# Side-chain requirements of a minibinder against methylmalonyl-CoA epimerase

The target was methylmalonyl-CoA epimerase from an unclassified Candidatus Tectomicrobia organism.

Target sequence: MFKEVHHIGIAAADMEAALRLYVEGAGARLIGREPSRDGTMEIAMLWLGNAFLEILAPRQGESAIRKFIERRGEGLHHVAYEVADIEGEFARLKSAGCELIDEKPRPGAMGSTIAFLKPKSTGGVLWELVVPGAGERKG

Starting binder: SQEDARIMMRIFNIMRAIMRLMRSGNPDVAEVESLMKEIERLVEENPEVGAEVKDEVRHAREQVDQLQ

Predicted complex (target, then binder):
Amino acid sequence: MFKEVHHIGIAAADMEAALRLYVEGAGARLIGREPSRDGTMEIAMLWLGNAFLEILAPRQGESAIRKFIERRGEGLHHVAYEVADIEGEFARLKSAGCELIDEKPRPGAMGSTIAFLKPKSTGGVLWELVVPGAGERKG
Amino acid sequence: SQEDARIMMRIFNIMRAIMRLMRSGNPDVAEVESLMKEIERLVEENPEVGAEVKDEVRHAREQVDQLQ
């Protein structure tokens, strides 16, 4: 079962404007920024109290987040749930009839392991499963 | 940097785990202590995280030390 909400994903057309709003307006702390693994968007993680806010903004060119914004506008994009056993949760949700976007869990931002479900299986809300980065040191 | 962001993410994810355990009403004290030592190690090894993060970790240690 899910441990708790890990982050709320937010689609923003302009990363700098979103950062001003959430950092200066809401008092969130910027943890870090990096490009997505495929380079099509920039991701910023913010800390507020007990959970993260994840800002997703398009870079130059085509991207899934640009298409989302074009169709839906800026705003709420996904909810990410922290899980202990992402492979086990995958099997459980698949057995319960949920459709998975990812064939298997994959690397996410900032050392995480993630998988997405199709929104039609989850009441129209894009669900992400996440295992945060491990505390292990490499090398 | 990306490494700095990963360190910060680790610190705050461990903090979330500590808060979750402390909320349980009967936390496993050994597990909480282990997590607390890990974020203290991360801060010690990465002083660039800054004073605010160090203060948050110190405050968490004070809360953890109140366990019986």

All structures and binding effects described here came from computation rather than experiment.

## 1. R6Y

The mutation R6Y left computed binding essentially unchanged. Arg6, in the binder's first helix, had rested against target Met110, with its positive charge close to that of target Arg37. Tyrosine kept the Met110 contact, hydrogen-bonded to Glu34 and reached Gly135 and Arg137 in a target loop. These additions brought no clear benefit, and the starting design remained the incumbent.

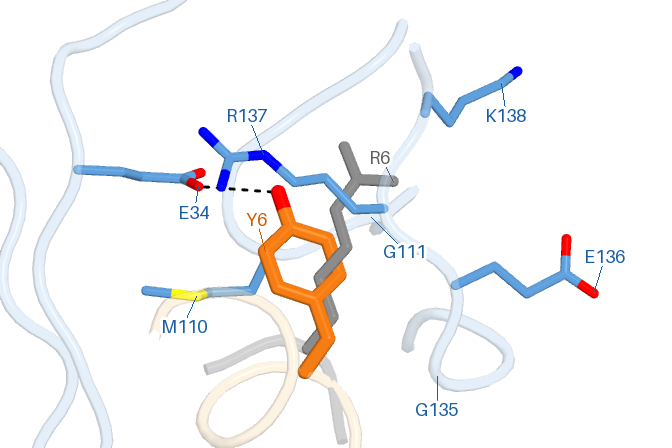
R6Y is shown with target Glu34, Met110, Gly135 and Arg137, the old side chain in gray, the new one in orange and target residues in blue. The close-ups each come from a single predicted structure, whose polar contacts are dashed; the discussion ignores those that don't recur across predictions.

## 2. R16H

Computed binding went down with R16H. Arg16, also in helix 1, had lain against target His6, Trp47 and Phe52, formed salt bridges with Glu4 and Glu82, and hydrogen-bonded to the Val5 backbone. Histidine made hydrogen bonds to Glu4 and the Asn50 backbone, but lost the salt bridges and the Val5 and Phe52 contacts. A shorter, mostly neutral side chain was probably a poor match for this acidic site, and it was not kept.

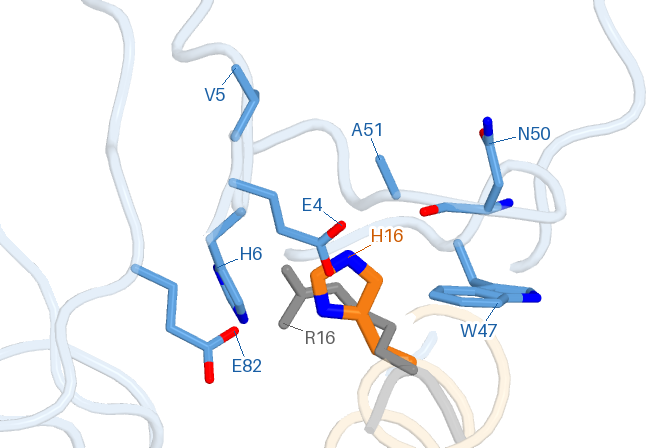
R16H is shown with target Glu4, Val5, His6, Trp47, Asn50 and Glu82.

## 3. Q66A

Q66A made no appreciable difference to computed binding. Neither glutamine nor alanine at this position, near the end of helix 3, touched the target consistently. The incumbent stayed as it was.

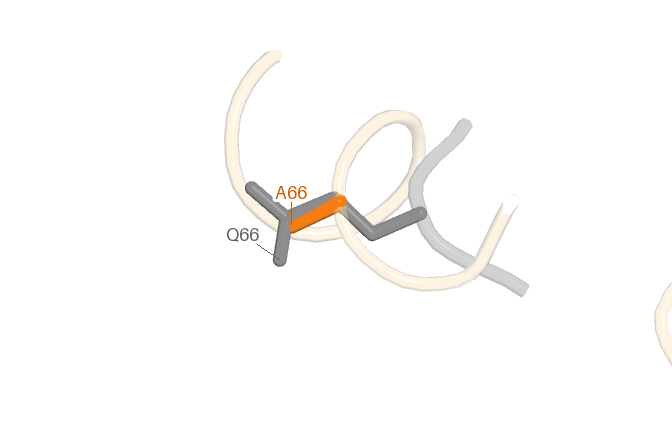
Q66A is shown with no target residue near enough to draw.

## 4. V53I

With V53I, computed binding went up. Val53 in helix 3 had only grazed target Arg29, whereas isoleucine, larger by one carbon, settled against it. The nonpolar stem of an arginine offers a useful packing surface, and covering it more fully probably explained the gain. This variant became the incumbent.

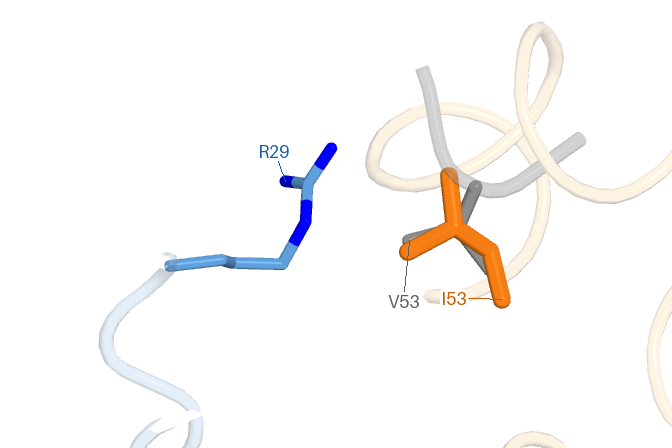
V53I is shown beside target Arg29.

## 5. R10W, F12H and R20K

Together, R10W, F12H and R20K sent computed binding sharply down, and no reliable bound arrangement was predicted. In the incumbent, Arg10 lay against target Ala134 and Gly135, Phe12 against Arg29, Ile31, Trp47 and Phe52, and Arg20 formed a salt bridge with Glu4. A polar histidine may have suited the largely hydrophobic surroundings of Phe12 poorly, but the three effects could not be separated. The variant was discarded.

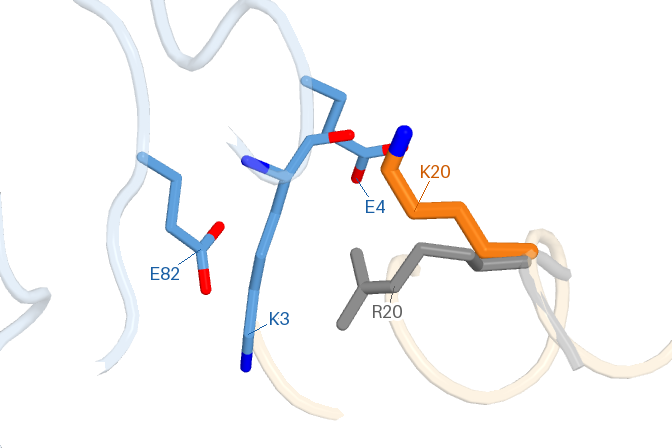
R20K is shown with target Lys3, Glu4 and Glu82, the variant overlaid on the earlier design's pose.

## 6. E3K, A5S and R16E

Computed binding went down steeply for E3K, A5S and R16E. Lys3 of the binder lost the hold that Glu3 had on target Lys138, and Ser5 only brushed the target where alanine had packed against Ile31 and Met110. Glu16 placed a negative charge beside target Glu4 and Glu82, turning attraction into repulsion. That reversal was a plausible cause, although it was not tested alone, and the incumbent was retained.

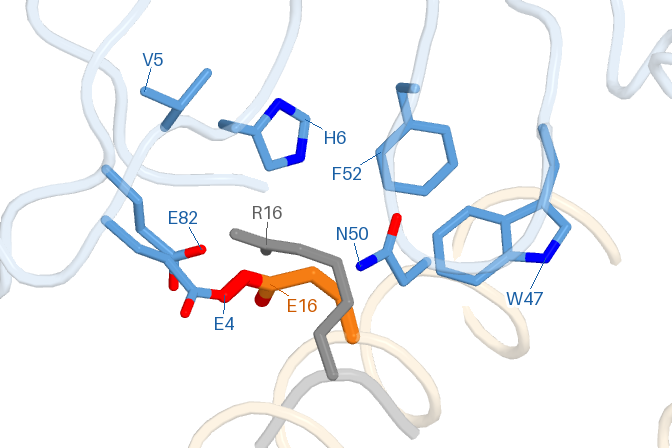
R16E is shown with target Glu4, His6, Trp47, Phe52 and Glu82.

## 7. Q2D, N46D and E56Q

The combination of Q2D, N46D and E56Q brought computed binding down. Binder position 2 was marginal to the interface before and after, and loop position 46 had no lasting contact in either form. The clearest change was in helix 3, where neutral Gln56 could not reproduce the salt bridge from Glu56 to target Arg29. This loss may have accounted for the decline, and none of the mutations was kept.

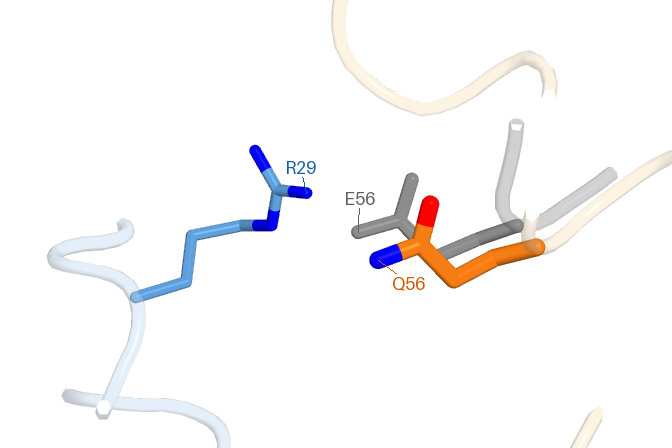
E56Q is shown beside target Arg29.

## 8. A17E

After A17E, computed binding stayed about level. Ala17 in helix 1 had made no sustained contact, while glutamate formed a salt bridge with target Lys3. However, the bridge between binder Arg20 and target Glu4 disappeared. One ion pair seemed to have been traded for another, and the incumbent stood.

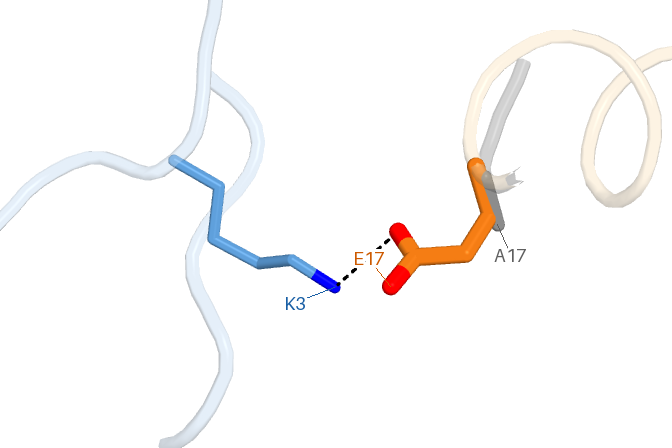
A17E is shown beside target Lys3.

## 9. R6V, F12W and R20Y

A large drop in computed binding followed R6V, F12W and R20Y, which yielded no dependable model of the complex. Valine shortened the side chain that had met target Met110, tryptophan enlarged the ring beside target Trp47 and Phe52, and tyrosine removed the charge paired with target Glu4. Crowding and lost attraction were both possible explanations. The variant was set aside.

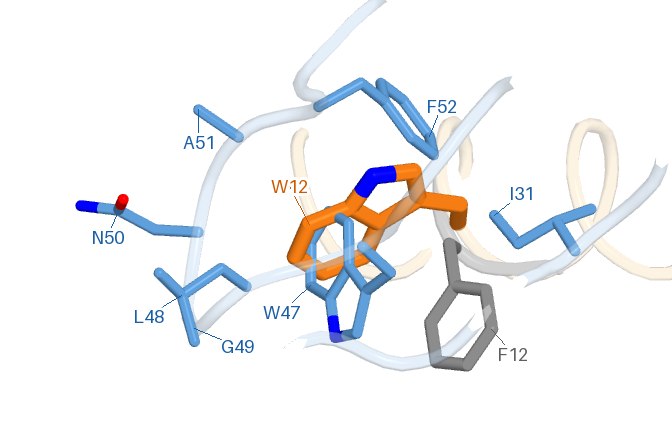
F12W is shown with target Ile31, Trp47, Asn50 and Phe52, the variant superimposed on the earlier design's pose.

## 10. R16W

R16W alone drove computed binding far down, leaving the binder's placement uncertain. Tryptophan could offer a broad surface to target Trp47 and Phe52, but no positive charge to Glu4 and Glu82. Taken with the histidine and glutamate variants, this suggested that the site needed arginine's combination of reach, flexibility and charge. Arg16 was retained.

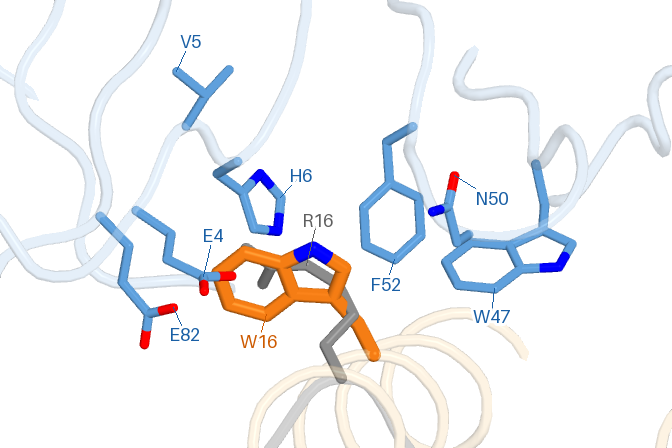
R16W is shown with target Glu4, His6, Trp47, Phe52 and Glu82.

## 11. E56W

Computed binding went down when E56W was introduced. Tryptophan gave up the salt bridge to target Arg29 and found no stable contact in return. Although binder Val49 gained a backbone hydrogen bond to Arg29, Glu52 lost its salt bridge and Ile53 its packing there, and binder Met8 left target Ile31. Glu56 was kept, and appeared to help hold the neighbouring contacts in place.

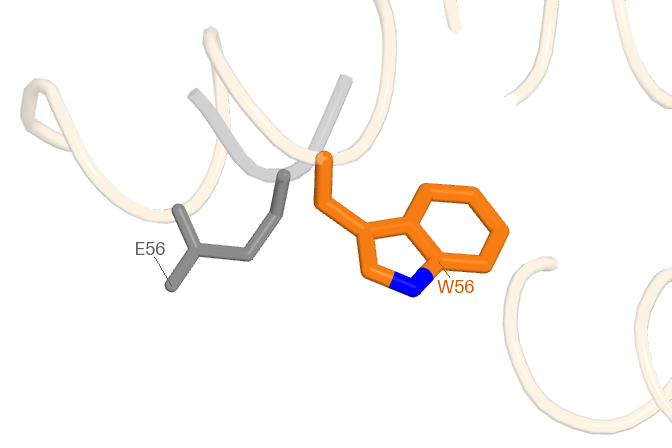
E56W is shown with the old binder laid onto the new pose and no target residue within drawing range.

## 12. R6Y, M8K and Q66A

R6Y, M8K and Q66A together moved computed binding up. Tyr6 again hydrogen-bonded to target Glu34 and lay against Met110, and it covered the loop from Gly135 to Arg137; binder Gln2 also gained contact with Arg137. Lys8 preserved methionine's packing against target Ile31 and added a hydrogen bond to its backbone, while Ala66 remained out of contact.

R6Y and Q66A had each been neutral in the starting design, which made Lys8 a reasonable candidate for the gain. It was never tested alone, however, and the mutations may have cooperated. All three entered the new incumbent.

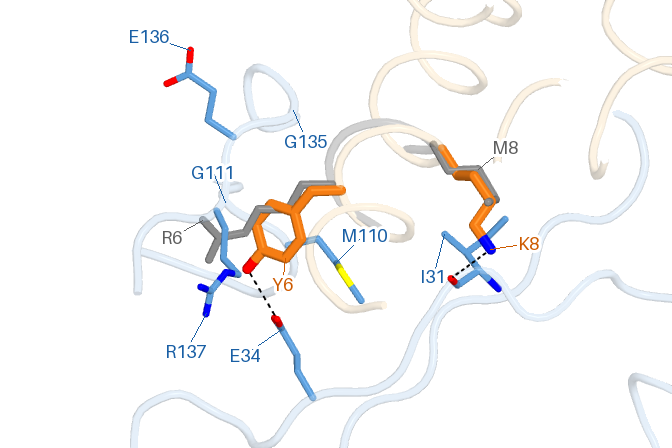
R6Y and M8K are shown with target Ile31, Glu34, Met110 and Gly135 to Arg137.

## 13. A5I, R16Y and R20Q

With A5I, R16Y and R20Q, computed binding went down heavily, and no trustworthy pose emerged. Ala5 had only skimmed target Ile31 and Gly32, so the effect of enlarging it was unclear. The other mutations removed positive charges facing target Glu4 and, in the case of Arg16, Glu82. The result agreed with the earlier substitutions of Arg16, and the variant was dropped.

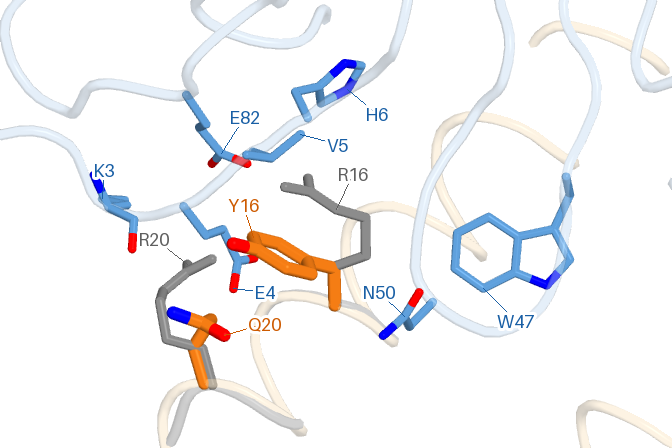
R16Y and R20Q are shown with target Lys3, Glu4, His6, Trp47 and Glu82, the variant placed on the earlier design's pose.

## 14. R20Q

On its own, R20Q took computed binding down. Glutamine still touched target Glu4 and relieved the like-charge approach to target Lys3, but it lost the salt bridge and the packing against Lys3. Binder Tyr6 also slipped from target Gly135 and Glu136. The attraction to Glu4 apparently outweighed the nearby repulsion, and Arg20 stayed.

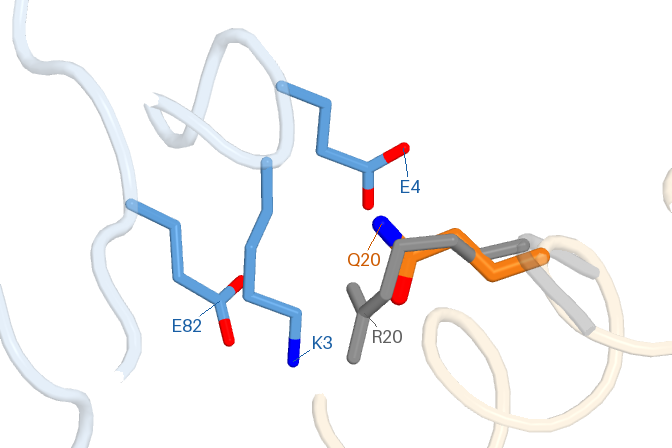
R20Q is shown with target Lys3, Glu4 and Glu82.

## 15. R10E, E56A and Q63L

Computed binding went down markedly under R10E, E56A and Q63L. Arg10 had hydrogen-bonded to the backbone of target Ala134 and lain against Gly135, whereas glutamate made no lasting contact. Ala56 lost the salt bridge to target Arg29, and position 63 stayed away from the interface. Binder Gln2 and Tyr6 also lost contacts with the target's Gly135 to Arg137 loop. Weakening separate regions at once probably explained the size of the drop, and the incumbent was unchanged.

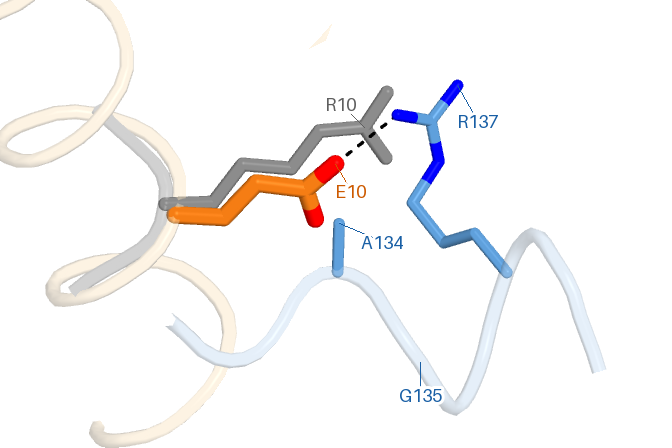
R10E is shown with target Ala134, Gly135 and Arg137.

## 16. K8L, N13M and R20D

K8L, N13M and R20D pushed computed binding far down, with no credible docking predicted. Leucine and methionine could not supply the side-chain hydrogen bonds that Lys8 had made to the target's Ile31 backbone and Asn13 to target His6. Aspartate at position 20 would also have faced the like charge of target Glu4. Any of these could have contributed, and the variant was not adopted.

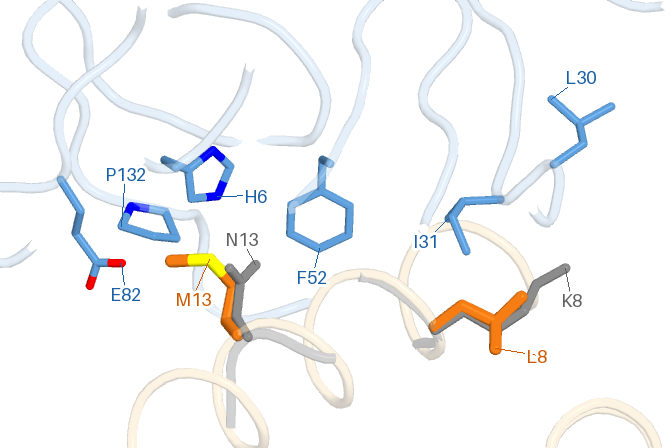
N13M and K8L are shown with target His6, Ile31, Phe52 and Pro132, the variant overlaid on the earlier design's pose.

## The final design and the target's preferences

The best design was that of round 12, carrying R6Y, M8K, V53I and Q66A. Its computed binding was far above that of the start, and its interface was predicted with confidence.

Final binder: SQEDAYIKMRIFNIMRAIMRLMRSGNPDVAEVESLMKEIERLVEENPEVGAEIKDEVRHAREQVDALQ

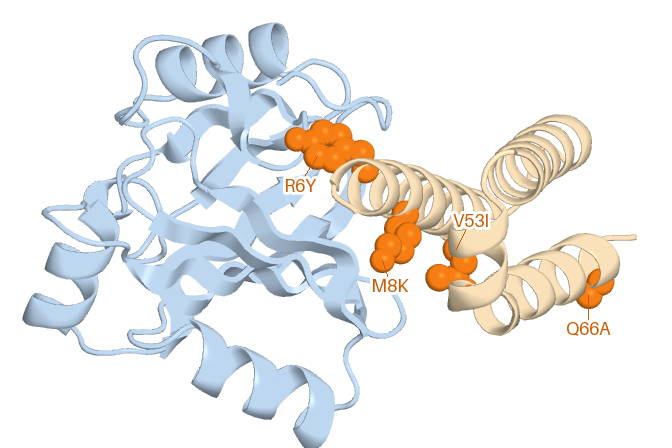
The final complex is shown with the target in pale blue, the binder in pale orange and the side chains that differ from the start as orange spheres.

The predictions favored a first helix that matched hydrophobic and acidic patches on the target's strands. Binder Met9, Phe12 and Met19 covered the surface formed by target Ile31, Met45, Trp47 and Phe52, while Arg16, Arg20 and Arg23 paired with target Glu4. Arg16, which also reached Glu82, tolerated none of the replacements tried. Around this core, the best model had hydrogen bonds from Tyr6, Lys8, Arg10 and Asn13, although their separate contributions were not established.

In helix 3, the predictions favored enclosing target Arg29 with acidic side chains at positions 52 and 56 and the hydrophobic isoleucine at 53. They argued against removing the positive charge at 16 or 20 or the negative charge at 56 and, less directly, against replacing Phe12 with a more polar or larger ring.